Interviewer: The target is an autophagy-related protein, with this sequence: MPFIQVIVEKAGKSDIPDIDKKKYLVPADLTVGQFVYVVRKRIKLGAEKAIFVFVKSTLPPTAAIMSALYEENKEEDGFLYMTYSGENTFGSH

The starting nanobody is: QVQLVETGGGLVQPGGSLKLSCAASGSTISSLVMGWYRQAPGKQRELVATMAPDGSTSSEDSVKGRFTISRDNAKNTVYLQMNSLKPEDTAVYYCNAFREDISDDDYWGQGTQVTVSS

This is the structural model for those sequences.
């Protein structure tokens, strides 16, 4: 399996910039941290600004493999849904 | 504006084969993410198989090894070869397309019925 499908949306109340591209084909072996870098570049986020990327309100480990996340969390429409925010309001332990 | 038309559905016995076609117009299929979805009565529409613009493919586990997505760029057409059909494959099959490089809505065909029954 060479790729997975991902939808990325902004968490509603965050002041972080909107994303202009929501649908991604992502290499199956990409890590979460590598994908977060893609999202940073797409929203042109300044290097000093924090970004947090969630699946079902949980912050996945940066070393996690995107295809594993996809298989566990994909919806019937064939997409893994992720949300991004400038605030870590959902994911602290 | 992309338009998609599915053909090739029909009635087939369990274990049989069908090949679906999706003819596209308004854009070249090599610039689109092309997909096949299906919807059985009373169920949500589900992804079956996807083809990226570069021609690489992925399919759902429930159809893996039985269904193959392919394309003919000269005819601007995407196919779904369905083998070893089972009654649970009975559904309306839809062709879908979206542009990876811009944020716009998906394009959908009107669907073609596949019925697998004795």
């Amino acid at each position: 399996m060479p790729f997975i499908q991902v939808i990325v949306e902004k968490a509603g109340k965050s002041d972080i910039p909107d994303i202009d591209k929501k649908k991604y084909l992502v290499p199956a072996d990409l890590t979460v941290g590598q994908f977060v870098y893609v999202v940073r570049k797409r929203i042109k986020l300044g290097a000093e600004k924090a970004i947090f990327v969630f699946v079902k309100s949980t912050l996945p480990p940066t070393a996690a493999i995107m295809s594993a996340l996809y298989e566990e969390n994909k919806e019937e429409d064939g997409f893994l849904y992720m949300t991004y925010s400038g605030e870590n309001t959902f994911g602290s332990h | 504006q992309v338009q998609l038309v599915e053909t090739g559905g029909g009635l087939v016995q369990p274990g049989g084969s069908l090949k679906l076609s999706c003819a596209a117009s308004g854009s070249t299929i090599s610039s689109l993410v092309m997909g096949w979805y299906r919807q059985a009565p009373g169920k949500q529409r589900e992804l079956v198989a996807t083809m990226a613009p570069d021609g690489s493919t992925s399919s759902e586990d429930s159809v893996k090894g039985r269904f193959t997505i392919s394309r003919d760029n000269a005819k601007n057409t995407v196919y779904l070869q369905m083998n070893s059909l089972k009654p649970e494959d009975t559904a309306v099959y839809y062709c879908n397309a979206f542009r990876e490089d811009i944020s716009d809505d998906d394009y959908w065909g009107q669907g073609t019925q596949v019925t697998v029954s004795s």

Designer: Every structure and every effect on binding here comes from a computational prediction of the interface, not from measurement.

Interviewer: Numbering sequentially along each chain, what does D106Q do in the binder's CDR3?

Designer: It is computed to be unfavorable. Asp106 lies against the target's Lys23 and forms a salt bridge with it, whereas the mutant cannot be placed reliably. Glutamine can hydrogen-bond but is neutral, so the negative charge probably matters. The starting design remains the template.

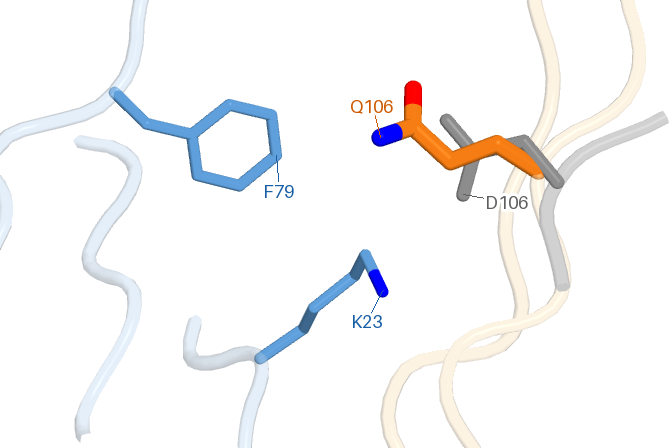
D106Q beside target Lys23 and Phe79, with the old side chain in gray, the new one in orange and target residues in blue. The close-ups each come from a single predicted structure, whose polar contacts are dashed; only those that persist from model to model count as bonds in the text.

Interviewer: What about S58G+R99K+E100P, spanning CDR2 and CDR3?

Designer: That combination is computed to be strongly unfavorable, with no dependable binding geometry. In the template, Ser58 rests on target Phe3, Arg99 has no steady partner, and Glu100 hydrogen-bonds to target Lys21 and Leu25. Glycine removes a contacting side chain and proline restricts the backbone, so either could contribute.

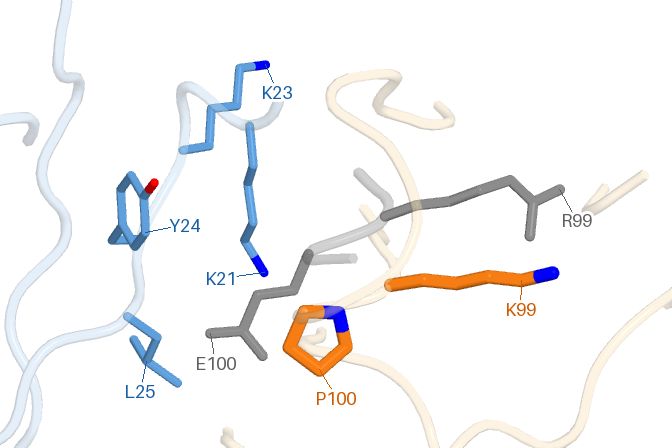
E100P and R99K near target Lys21, Lys23, Tyr24 and Leu25.

Interviewer: How does A52V+S56N+D106E fare?

Designer: It is computed to be very unfavorable, and its position on the target is uncertain. The binder's small CDR2 residues Ala52 and Ser56 sit against target Phe3, where larger ones may crowd the ring. Glu106 keeps the charge that suits target Lys23 but reaches farther. These effects cannot be separated.

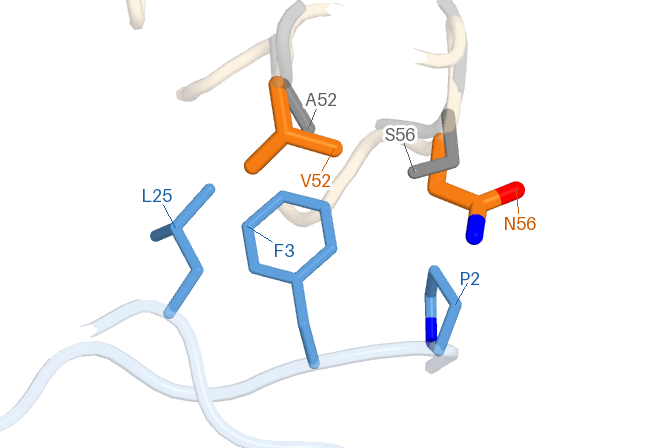
A52V and S56N, overlaid on the template's pose, with target Pro2, Phe3 and Leu25.

Interviewer: And T50K+T57N+D106G?

Designer: This mutant is also computed to be strongly unfavorable, and no clear complex emerges. In the template's CDR2, Thr50 leans on target Phe3, while Thr57 only grazes Pro2 and Phe3. A long, charged lysine may fit poorly beside that ring, and glycine gives up the salt bridge to target Lys23.

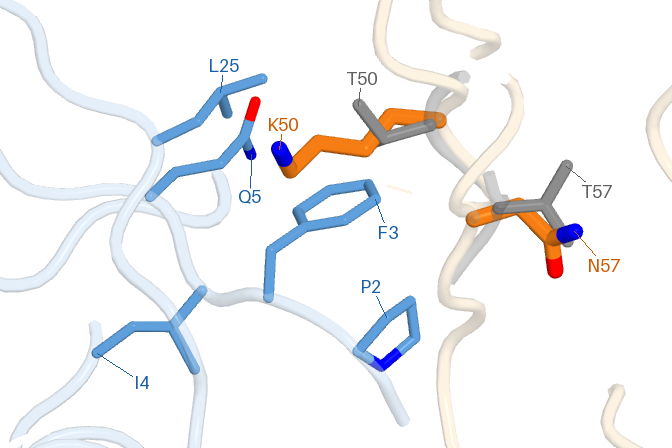
T50K and T57N, overlaid on the template's pose, near target Pro2, Phe3 and Gln5.

Interviewer: What happens with S103L, in CDR3?

Designer: The computed effect is highly unfavorable. Binder Ser103 only brushes target Asp20 and Lys21, yet the leucine mutant has no trustworthy placement. Such faint contacts do not explain so large a change.

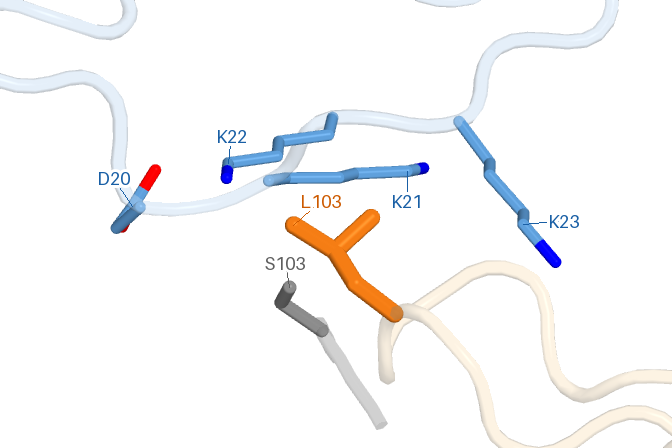
S103L alongside target Asp20, Lys21, Lys22 and Lys23.

Interviewer: In the same loop, what does F98A do?

Designer: It is computed to be strongly unfavorable. Binder Phe98 nestles against target Lys23 and Phe79, and with alanine the docking becomes uncertain. The ring presumably covers the lysine's hydrocarbon stem and the neighboring aromatic surface, which a methyl group cannot do.

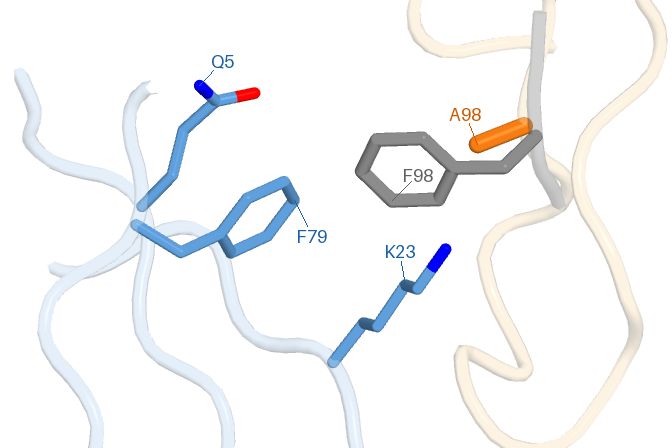
F98A, overlaid on the template's pose, with target Gln5, Lys23 and Phe79.

Interviewer: What about T57V, in CDR2?

Designer: It is computed to be about neutral, so the template keeps threonine. Valine skims target Pro2 and Phe3 just as threonine does. The side chains are similar in shape, which suggests that the hydroxyl contributes little.

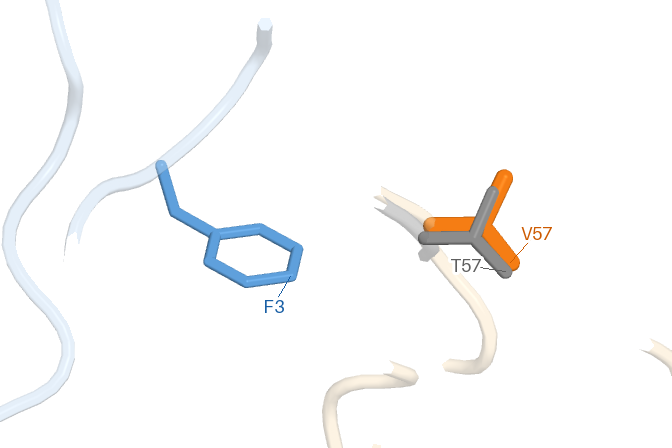
T57V next to target Phe3.

Interviewer: And S58G by itself?

Designer: Alone, it is computed to be unfavorable. Glycine lacks the side chain that Ser58 offers to target Phe3, and the mutant finds no convincing fit. Added loop flexibility may also cost something. The penalty is smaller than for S58G+R99K+E100P, suggesting that the CDR3 pair adds to the loss there.

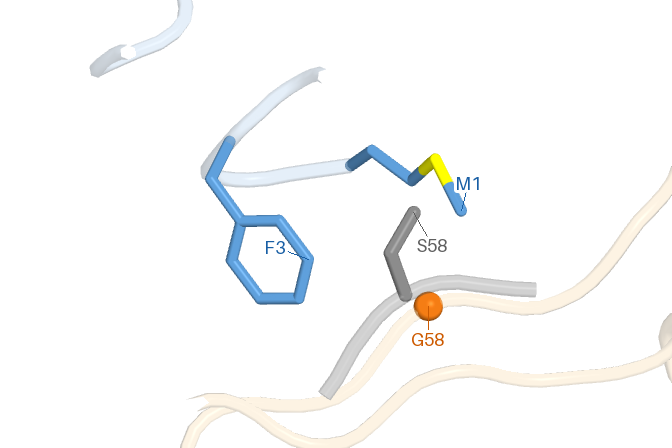
S58G near target Met1 and Phe3.

Interviewer: What comes of A52V+T57S+S58T, all in CDR2?

Designer: Together they are computed to be very unfavorable, leaving the binding mode unresolved. The template's Ala52 and Ser58 both touch target Phe3, with Thr57 at the margin. Valine and threonine branch close to the backbone and may be awkward there. A52V also appears in an earlier unfavorable mutant, but neither case isolates it.

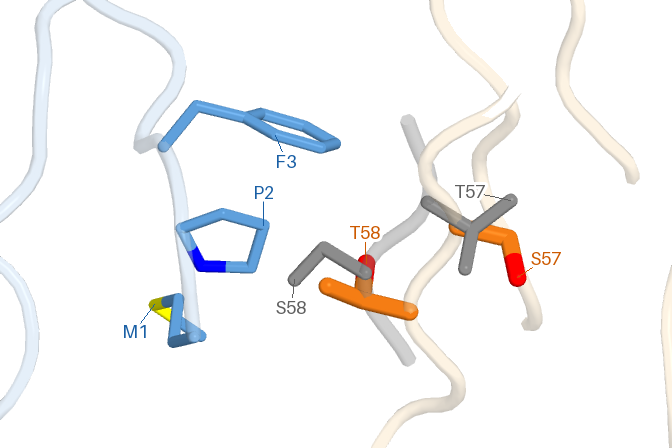
S58T and T57S with target Met1, Pro2 and Phe3.

Interviewer: How about I29V+S58I+D101L, with a mutation in each CDR?

Designer: This set is computed to be favorable and becomes the template. Where Ser58 meets only target Phe3, Ile58 reaches Pro2, Phe3 and Gln5. Binder residue 29 still has no steady contact, and Leu101 lightly touches target Lys21 as well as the Arg42 that aspartate grazes. Binder Glu100 loses its hydrogen bond to the backbone of target Leu25. Broader nonpolar packing by Ile58 is a plausible source of the gain, but no mutation can take the credit alone.

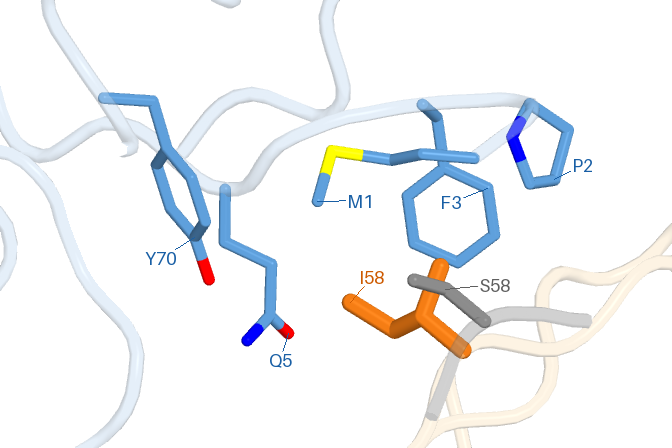
S58I among target Met1, Pro2, Phe3, Gln5 and Tyr70.

Interviewer: On that template, what does F98W do?

Designer: It is computed to be strongly favorable, and the template now carries it too. Trp98 keeps phenylalanine's contacts with target Lys23 and Phe79 and extends to Tyr24 and Leu25. Elsewhere, binder Glu46 comes to rest against target Glu76, while binder Ile58 parts from target Gln5. The larger ring probably covers the target's strand more fully, which fits the loss seen with alanine.

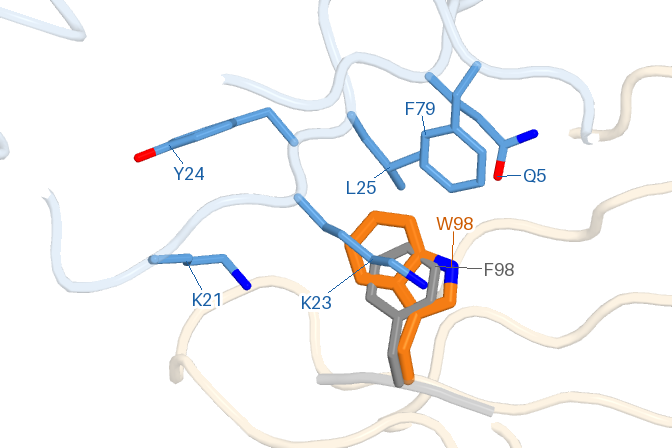
F98W with target Lys23, Tyr24, Leu25 and Phe79.

Interviewer: What is the result for V33I+A52L+I58Q?

Designer: It is computed to be highly unfavorable, with no reliable arrangement of the complex. The template's Val33, in CDR1, touches target Leu25, while Ala52 meets target Phe3 and Ile58 covers Pro2 and Phe3. Enlarging the first two may overfill snug spaces, and glutamine brings a polar amide to a nonpolar patch.

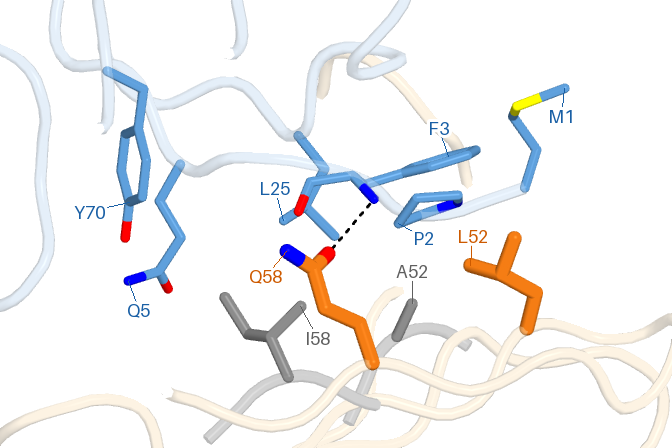
I58Q and A52L near target Pro2, Phe3, Gln5 and Leu25.

Interviewer: And the single mutation I58Y?

Designer: Tyrosine is computed to be strongly unfavorable. Isoleucine's fit against target Pro2 and Phe3 gives way to an uncertain placement. A rigid ring with a hydroxyl may be too long or the wrong shape for this spot.

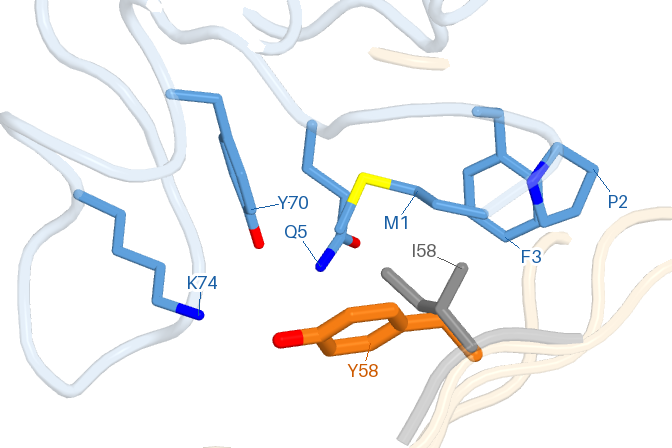
I58Y, overlaid on the template's pose, with target Pro2, Phe3, Tyr70 and Lys74.

Interviewer: How does I58G+R99K+E100P compare with the template?

Designer: It is computed to be unfavorable. Gly58 gives up target Pro2 and Phe3 and merely grazes Met1. The template's Arg99 and Glu100 make backbone hydrogen bonds to target Lys21, and Glu100 also lies against Leu25, but Lys99 and Pro100 keep only glancing contacts. Target Gln5 switches from binder Thr50 to Trp98, binder Asp104 gains a hydrogen bond to the backbone of target Lys23, and binder Asp61 is no longer near the like-charged target Glu71. Those shifts apparently do not offset the losses.

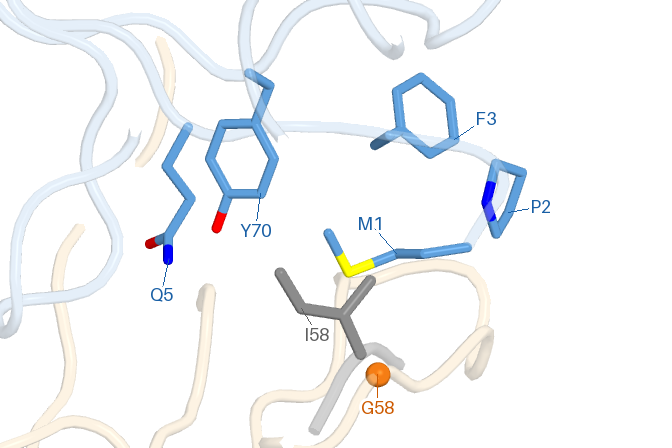
I58G among target Met1, Pro2, Phe3, Gln5 and Tyr70.

Interviewer: What about S56V+W98M+R99D?

Designer: The mutant is computed to be very unfavorable and cannot be positioned with confidence. Methionine lacks the broad face that Trp98 presents to target Lys23, Tyr24, Leu25 and Phe79. Valine may also crowd Ser56's place beside target Pro2 and Phe3, and aspartate could disturb Arg99's backbone bond to target Lys21.

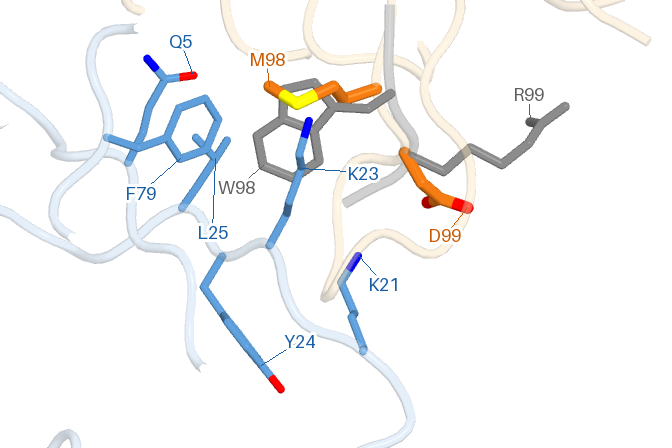
W98M and R99D, overlaid on the template's pose, with target Lys21, Lys23, Leu25 and Phe79.

Interviewer: What does S103V do?

Designer: It is computed to make essentially no difference, and the template retains serine. Ser103 now hydrogen-bonds to the backbone of target Asp20 and rests against Lys21. Valine loses the bond but fits against both residues, perhaps an even trade. The earlier leucine differs in both size and template, so its outcome is hard to compare.

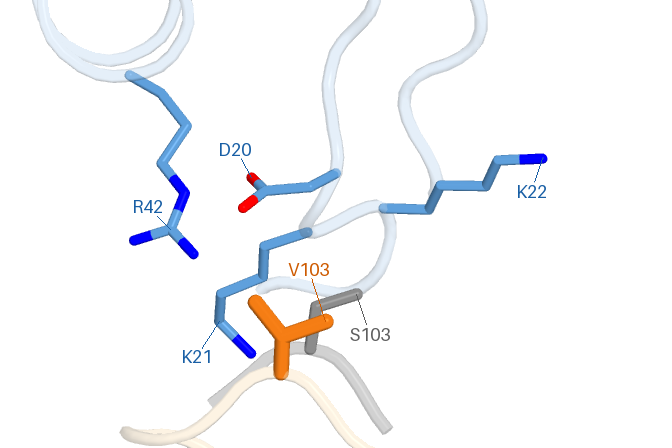
S103V beside target Asp20, Lys21, Lys22 and Arg42.

Interviewer: And I58F+S103H+D106T?

Designer: That combination is computed to be strongly unfavorable. Phe58 keeps target Phe3 but exchanges Pro2 for Met1 and Tyr70. His103 preserves the bond to target Asp20 while losing the packing against Lys21, and Thr106 reduces the salt bridge with target Lys23 to a hydrogen bond. Binder Arg99 loses its backbone bond to target Lys21, and target Gln5 again passes from binder Thr50 to Trp98. The lost charge and the ring echo D106Q and I58Y, though their shares are unknown.

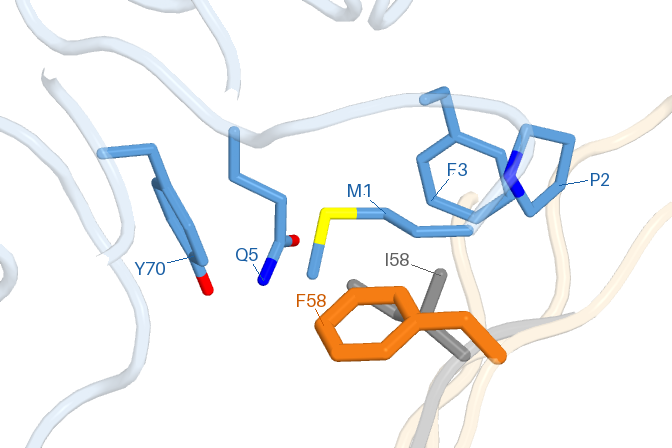
I58F among target Met1, Pro2, Phe3, Gln5 and Tyr70.

Interviewer: Which design comes out best overall?

Designer: It is I29V+S58I+F98W+D101L, computed to be far more favorable than the start, with moderate confidence in its predicted interface. Its sequence is: QVQLVETGGGLVQPGGSLKLSCAASGSTVSSLVMGWYRQAPGKQRELVATMAPDGSTISEDSVKGRFTISRDNAKNTVYLQMNSLKPEDTAVYYCNAWRELISDDDYWGQGTQVTVSS

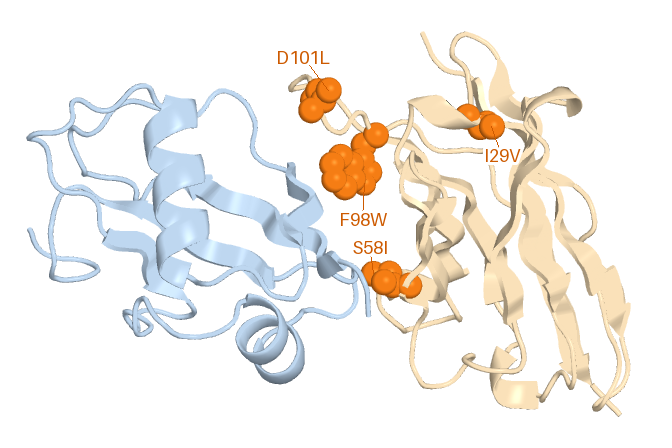
The final complex, with the target in pale blue, the binder in pale orange and side chains that differ from the start as orange spheres.

Interviewer: What does this target want from a binder?

Designer: The predictions favor a large aromatic at binder position 98, with tryptophan spanning target Lys23 to Leu25 and Phe79, and an aspartate at 106 to pair with Lys23. Around target Pro2 and Phe3, they favor a medium-sized aliphatic such as isoleucine at binder position 58 and small residues at 50, 52 and 56, although that evidence comes mostly from combined mutations. The best model also has backbone hydrogen bonds from binder residues 99 and 100 to target Lys21, while framework Tyr37 and Leu47 hold the target's loop at Glu76 to Gly78.

Valine appears tolerated at binder positions 57 and 103. The predictions argue against shrinking residue 98, neutralizing 106, placing glycine or an aromatic ring at 58 and, at least in the starting design, leucine at 103. More tentatively, they disfavor proline at 100 and extra bulk at 52.